The target is a DUF6098 family protein from Streptomyces.

Target sequence: MTKTVDLPTFSSLDELTRLITRRRGLYVRWSRGPESDLPKTSSTDDLTGIELPGLSASPLDLEDWWGERPVRIWVARRLYDYCYLPRVKDPRTRPWVLHGTETARGPDNEPLVTQIEPLGWIADQVIVEASRIITEQPGRWGPLDRDEPPEKPPHP

Starting minibinder sequence: MTREEIKAIIREELEEHGFDFSAPDNEILAHAYEFVKDLRKRVGRDIDAVLVYEVFKEEFGDLSEKAEFALEFIMRHVEAMRKYR

A model of the two together, with the target as the first chain:
């Protein structure tokens, strides 16, 4: 009798917020899951077709530029920015949390992660909650936050 | 391909996608994502991001903040395709 790998599921934004205050080196990856991903030593960037040395992921660790804004909003933002991926990649694309080591950066300056420890899935209701929270924020939201500040000079 | 041939393709894709800059930001990004994929398919990975900028300015004039956000996403990924060949 063989069972699939049984990962826990994070069921609230508060649960994720507590996690990132306790640990560092945390990322979210949007994919078919760790069973599909862990045998690989590289990934293909779906958007550009480029082979990347590691699995692209979204950092969960706070960045200095987030400043004094709530950590819960940071987590919601990280989930909201990428929740469109199932529509444009693969409808079985789902978010999951991992611990790992960033060894390089991809073309969108995103972490490429190795030595991956899967920690759990992120439930659909967490994505819905994150989306609600972000759409309720007053003021502007910035670009996808991969080393670029919200205000930026025009391109050449 | 010539600059003008590439720009014509960019215009065709821009019209075909029909960006709605009043939509939620993640919907705008989903369209931008597919737009970059379609450009890669038709033009390849050696697109000069300046051409995308020129077409956006020609088509939309003064860009809204959301249009600039979409353009920035597109240009960054177009540049990455050239850089990481």
């Amino acid at each position: 009798m063989t069972k699939t790998v049984d990962l826990p599921t994070f069921s609230s934004l508060d649960e994720l917020t507590r996690l990132i205050t306790r640990r560092r080196g945390l990322y979210v990856r949007w994919s078919r899951g760790p069973e599909s991903d862990l045998p690989k030593t590289s990934s293909t960037d779906d958007l550009t077709g480029i082979e990347l040395p590691g699995l692209s992921a979204s950092p969960l660790d706070l960045e200095d530029w987030w400043g004094e804004r709530p950590v819960r909003i940071w987590v919601a933002r990280r989930l909201y920015d990428y929740c469109y991926l199932p529509r444009v990649k693969d409808p079985r694309t789902r978010p999951w949390v991992l611990h790992g080591t960033e060894t390089a950066r991809g073309p969108d300056n995103e972490p490429l992660v190795t030595q991956i420890e899967p920690l759990g899935w992120i439930a659909d209701q967490v994505i819905v909650e994150a989306s609600r929270i972000i759409t309720e924020q007053p003021g502007r939201w910035g670009p996808l936050d991969r080393d670029e500040p919200p205000e930026k000079p025009p391109h050449p | 391909m010539t600059r003008e041939e590439i720009k014509a393709i960019i215009r065709e894709e821009l019209e075909e996608h029909g960006f709605d800059f009043s939509a939620p930001d993640n919907e705008i990004l989903a369209h931008a994502y597919e737009f970059v994929k379609d450009l890669r398919k038709r033009v390849g990975r050696d697109i000069d991001a300046v051409l995308v900028y020129e077409v956006f300015k020609e088509e939309f004039g003064d860009l809204s903040e959301k249009a600039e956000f979409a353009l920035e996403f597109i240009m960054r990924h177009v540049e990455a395709m050239r850089k990481y060949r």

All structures and changes in binding described here are computed, and none has been checked by experiment.

The first variant makes the swaps D25->S + A30->E + Y33->V in binder helix 2. The starting design has no reliable placement on the target, so its contacts are unknown. The swaps are predicted to weaken binding. They relocate a negative charge and remove an aromatic ring, but their effects cannot be separated.

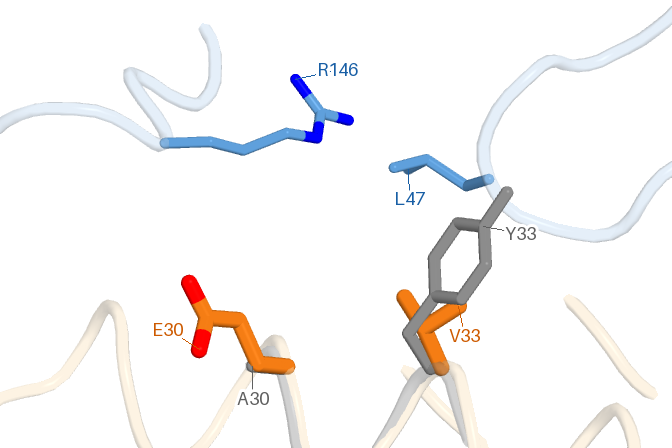
Y33->V and A30->E near target L47 and R146, with the old binder overlaid on the new pose, old side chains in gray, new ones in orange and target residues in blue. Each close-up shows one of several predicted models, with close polar atoms joined by dashes; the text goes by what most predictions agree on, which may be fewer bonds.

E59->H replaces an acid in binder helix 3 that has no known partner. Predicted binding weakens, and the pose remains too uncertain to suggest why.

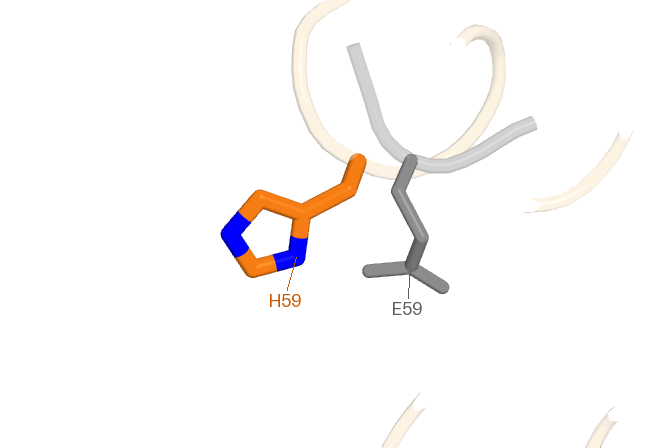
E59->H, with no target residue near enough to draw.

N26->F exchanges a small amide in binder helix 2, its contacts also undefined, for an aromatic ring. This is predicted to weaken binding. The added hydrophobic surface does not produce a well-defined interface.

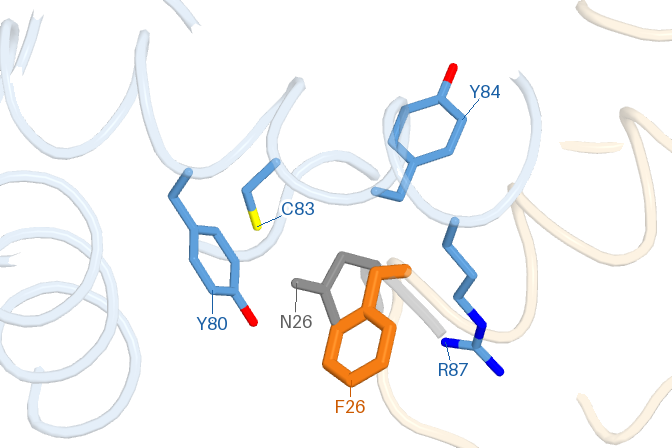
N26->F with target Y80, C83, Y84 and R87.

In binder helix 4, E65->D + F69->Y shortens an acid and adds a hydroxyl to a ring, neither of which has assigned contacts. The pair weakens modeled binding, with no dependable structure to explain it.

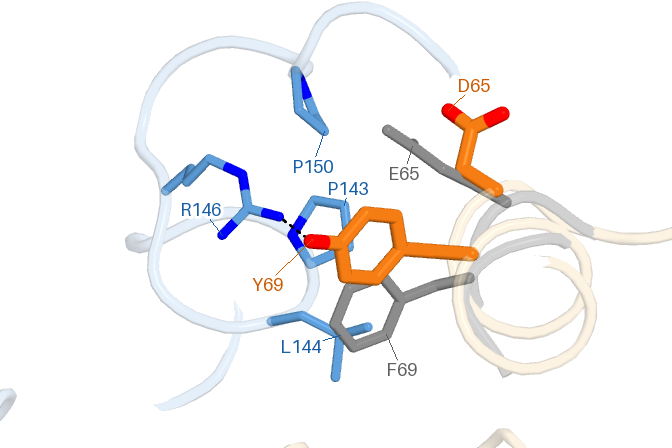
E65->D + F69->Y near target P143, L144 and R146, with the old binder overlaid on the new pose.

D25->E lengthens a helix 2 acid whose partners are so far unknown. Predicted binding is essentially unchanged. Binder E25 rests against target L144, apparently to little benefit, and the starting sequence remains the working design.

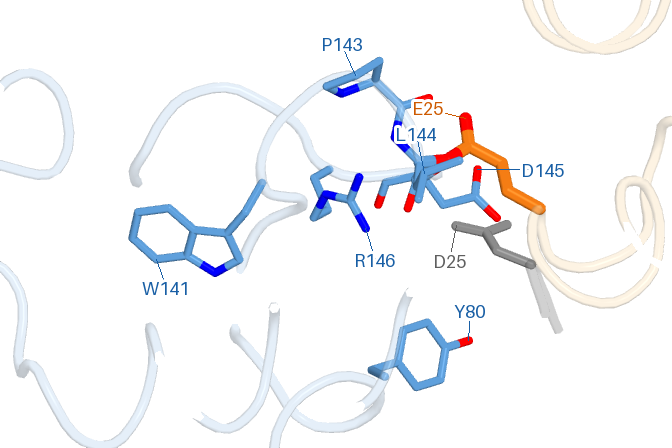
D25->E with target P143, L144, D145 and R146.

K37->Y + M81->N removes a positive charge from binder helix 2 and a hydrophobic side chain from helix 4, both without established contacts. Binding is predicted to weaken. The variant cannot be placed reliably, and either swap could be responsible.

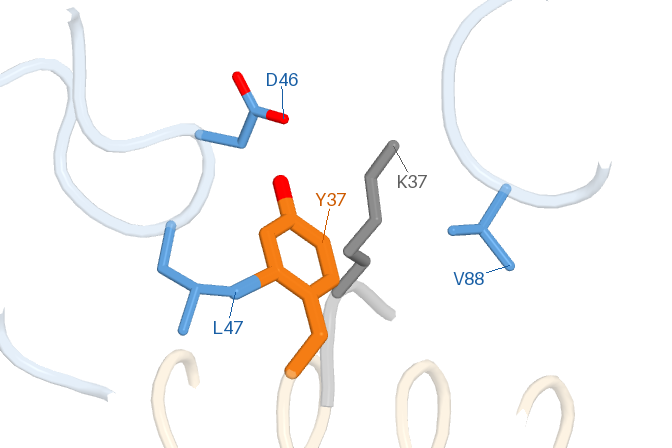
K37->Y with target D46, L47 and V88.

A30->V enlarges a helix 2 alanine that has no defined partner. The swap is predicted to strengthen binding and enters the working design. Binder V30 sits against target Y84, R87 and V88, where its branched hydrocarbon probably fills space along the target helix that a lone methyl group leaves open.

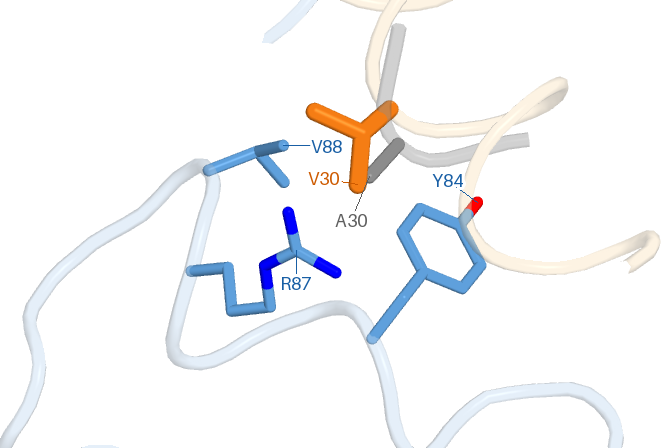
A30->V with target Y84, R87 and V88.

F69->Y now comes alone, at a binder ring that makes no consistent contact with the target. Modeled binding weakens. The pose becomes uncertain again, which may mean that a longer, more polar ring is hard to accommodate here.

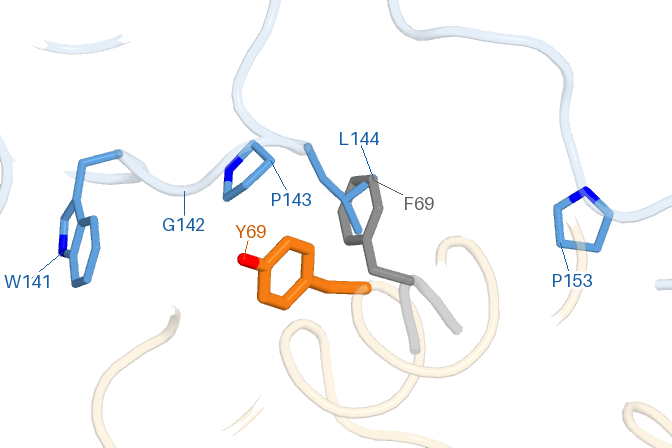
F69->Y with target W141, G142, P143 and L144.

F69->G + Y84->Q removes that ring and replaces the binder's own Y84, which lies against target I50. Together the swaps are predicted to strengthen binding greatly, and both are kept. Binder G69 only grazes target L144, while Q84 retains the contact with target I50 and hydrogen-bonds to the backbone of target E51. Binder E65 also gains a salt bridge to target R140. Less bulk may let helix 4 settle more favorably, and the amide suits an exposed backbone, but neither swap can be credited alone.

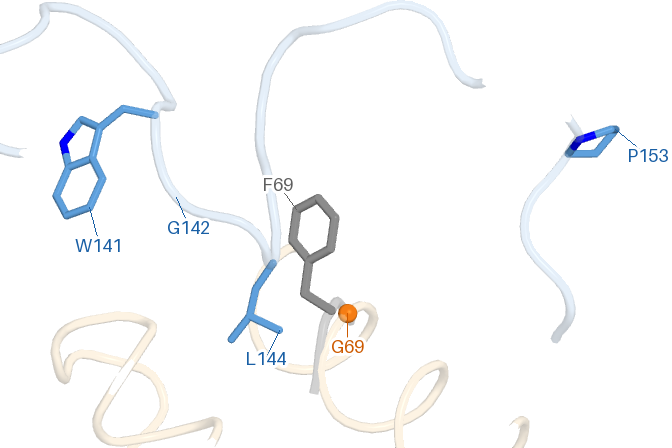
F69->G with target W141, G142, L144 and P153.

R40->N shortens a helix 2 arginine that hydrogen-bonds to the backbone of target L47 and T48 and leans on T48. A large weakening of binding is predicted. Binder N40 holds only the contacts with target T48. Binder Y33 and K37 also lose their hydrogen bond and salt bridge to target D46, and binder R45 loses its bond to the backbone of target G49. Arginine's reach probably supports this whole polar network.

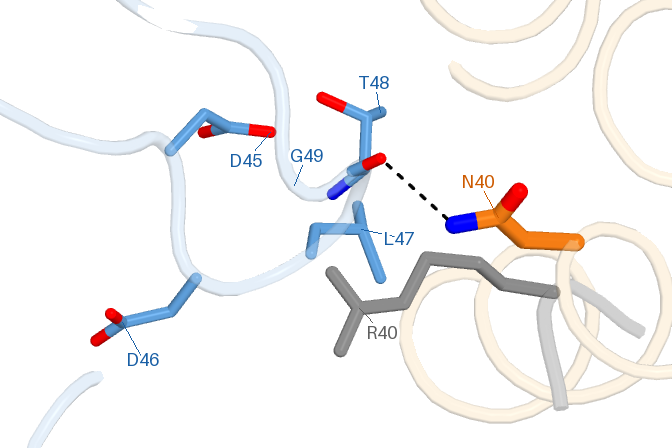
R40->N with target D46, L47, T48 and G49.

R40->Q + E72->R + H77->G alters the same arginine and two binder helix 4 residues: E72, which lacks a stable partner, and H77, which nestles against target L47, T48, P107 and D108. Predicted binding weakens sharply. Binder Q40 keeps the backbone bonds but not the packing against target T48, R72 skims target L144 and R146, and G77 hardly reaches target L47. The bonds to target D46 and G49 disappear again. New links from the binder N26 backbone to target Y80 and from binder K66 to target D145 apparently cannot offset these combined losses.

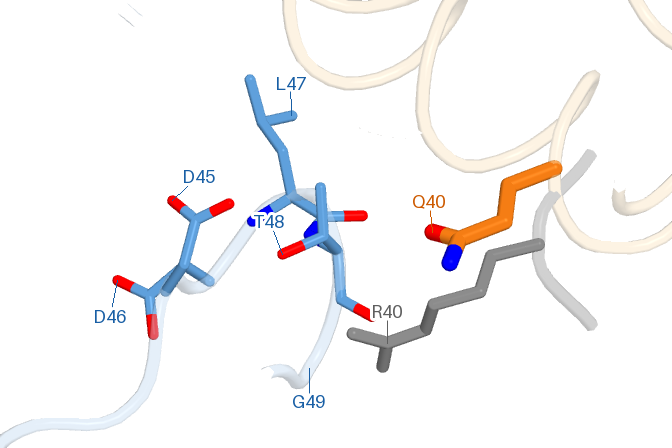
R40->Q with target D46, L47, T48 and G49.

Y33->W replaces a helix 2 tyrosine that hydrogen-bonds to target D46 and contacts target L47 and V88. The swap is predicted to weaken binding severely. No trustworthy pose remains, perhaps because the wider indole fits poorly and lacks tyrosine's hydroxyl.

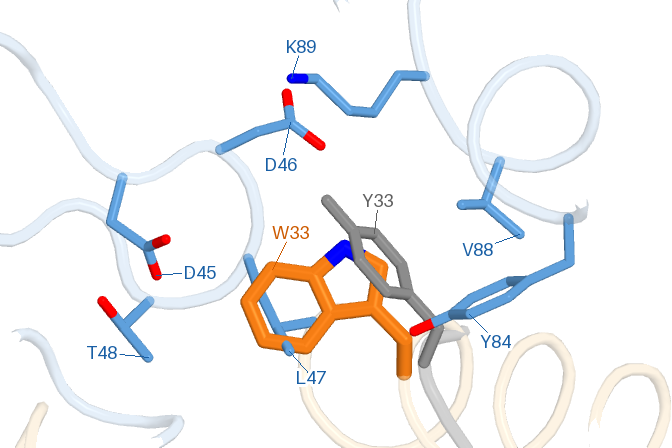
Y33->W overlaid on the earlier design's pose, with target D46, L47, Y84 and V88.

The next variant is D25->L + G69->E + H77->R. Binder D25 lies along target G142, P143 and L144 and bonds to the L144 backbone, although it is near the like-charged target D145. Binder G69 brushes target L144, and H77 bridges the target's L47 and P107 loops. Much weaker binding is predicted, and the placement becomes unreliable. A lost hydrogen bond or crowding by the longer charged side chains could each contribute.

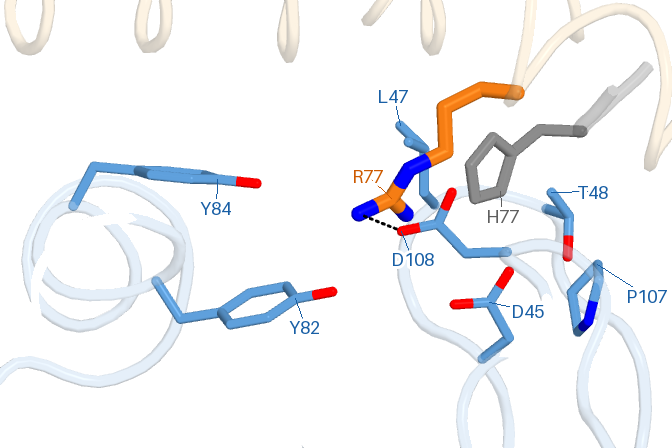
H77->R with target L47, T48, P107 and D108.

H77->E changes only the binder histidine that meets target L47, T48, P107 and D108. On its own, it is predicted to weaken binding greatly. The new contacts cannot be assigned, but glutamate gives up the ring's packing surface and may be repelled by target D108.

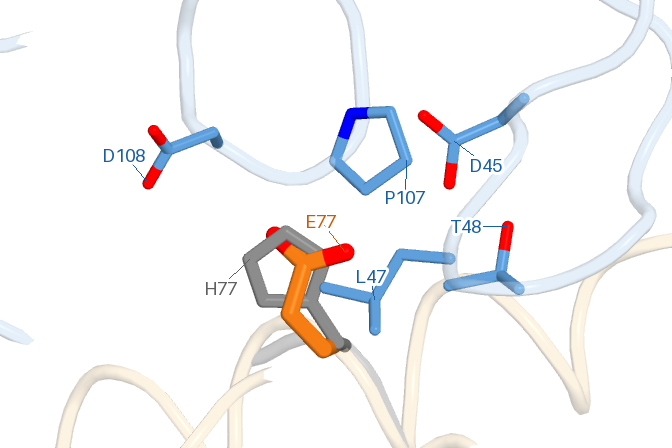
H77->E overlaid on the earlier design's pose, with target L47, T48, P107 and D108.

E27->D shortens a helix 2 acid that forms a salt bridge with target R87. Predicted binding strengthens, and the working design takes the swap. Binder D27 makes the same bridge, so the contacts do not explain the gain, though a shorter side chain may lose less freedom on pairing.

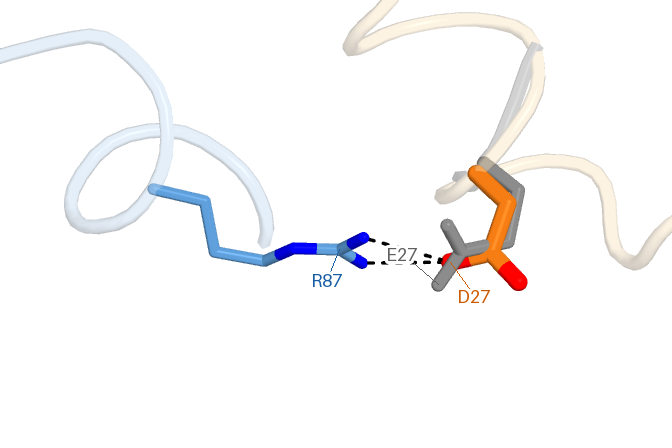
E27->D with target R87.

G18->R + P24->S + E34->L changes two binder loop residues without lasting target contacts and a helix 2 glutamate that just reaches target V88. The combination is predicted to strengthen binding, and all three swaps carry forward. Binder L34 now packs against target V88, S24 lightly touches target Y80, and R18 has no regular partner. Binder R40 loses a hydrogen bond to the backbone of target D46. Matching leucine to a hydrophobic valine is a plausible benefit, but no variant isolates it.

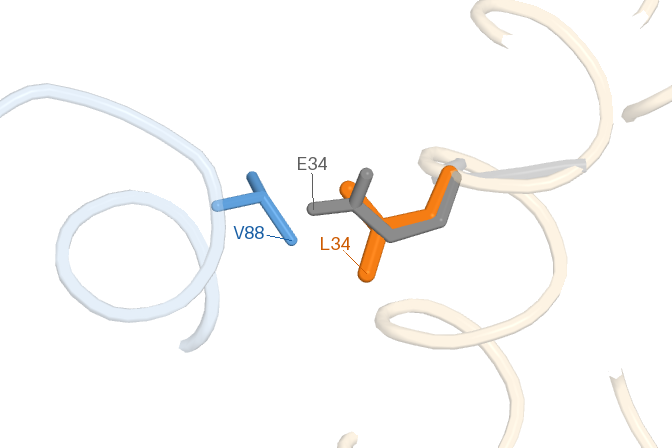
E34->L with target V88.

Y33->R replaces the binder tyrosine that bonds to target D46 and now lies among target L47, Y84 and V88. This weakens predicted binding. Binder R33 contacts target L47, Y84 and L85 and hydrogen-bonds to that Y84. Binder K37 gains packing with target D46 and a bond to the target V88 backbone, while binder R40 loses its bond to the target L47 backbone. As with tryptophan, the replacement seems unable to match tyrosine's combination of ring shape and hydroxyl.

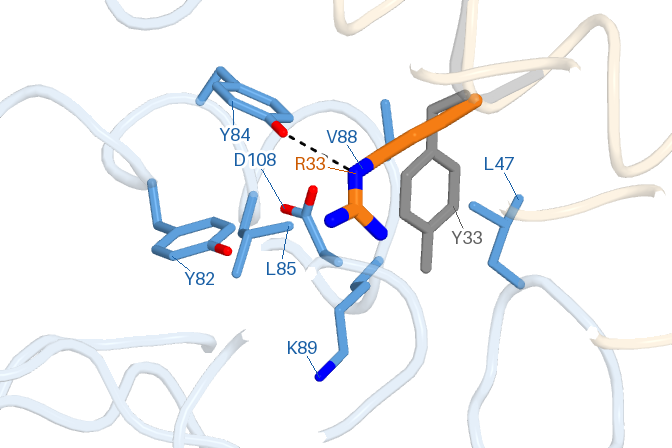
Y33->R with target L47, Y84, L85 and V88.

D27->Q + I28->Y + R76->M alters the binder acid paired with target R87, a helix 2 isoleucine against target L144, and a helix 4 arginine that rests on target P107 and pairs with target D108. Binding is predicted to weaken substantially, and no clear pose survives. Neutralizing both salt bridges and crowding target L144 are possible causes that this variant cannot distinguish.

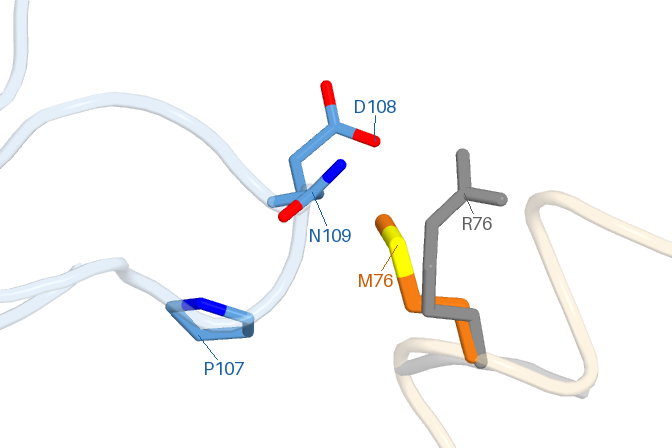
R76->M overlaid on the earlier design's pose, with target P107, D108 and N109.

The best design overall carries G18->R + P24->S + E27->D + A30->V + E34->L + F69->G + Y84->Q. It has a confidently modeled interface and is predicted to bind far more strongly than the start.

Final sequence: MTREEIKAIIREELEEHRFDFSASDNDILVHAYLFVKDLRKRVGRDIDAVLVYEVFKEEFGDLSEKAEGALEFIMRHVEAMRKQR

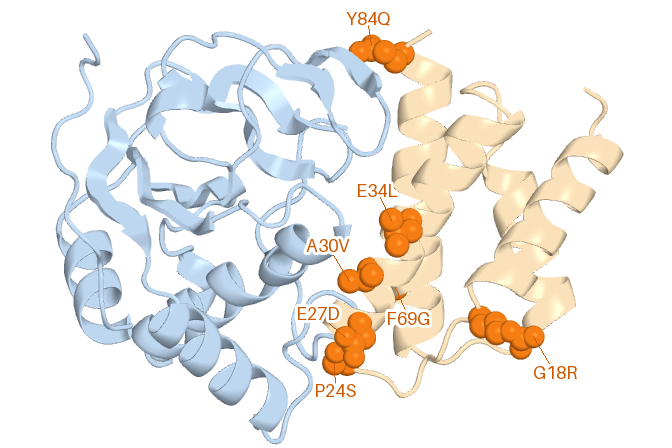
The final complex, with the target in pale blue, the binder in pale orange and side chains that differ from the start as orange spheres.

For this target, the predictions favor an interface carried by binder helices 2 and 4, combining hydrophobic packing with matched polar groups. On helix 2, aliphatic V30 and L34 cover the target helix around V88, while binder I28 and L29 meet target L144 and binder D25 bonds to its backbone. The models prefer tyrosine at binder position 33, which joins K37 in engaging target D46, a long arginine at 40 for the backbone of target L47 and T48, and a short acid at 27 opposite target R87. On helix 4, binder H77 fits between the target's L47 and P107 loops, and binder E65 and R76 complement the charges of target R140 and D108. Glycine at binder position 69 and glutamine at 84 are favored as a pair.

The predictions argue against shortening binder R40, replacing Y33 with tryptophan or arginine, placing an acid at 77 or putting tyrosine at 69. They also suggest preserving the charges at 27 and 76, although that evidence comes only from combined swaps.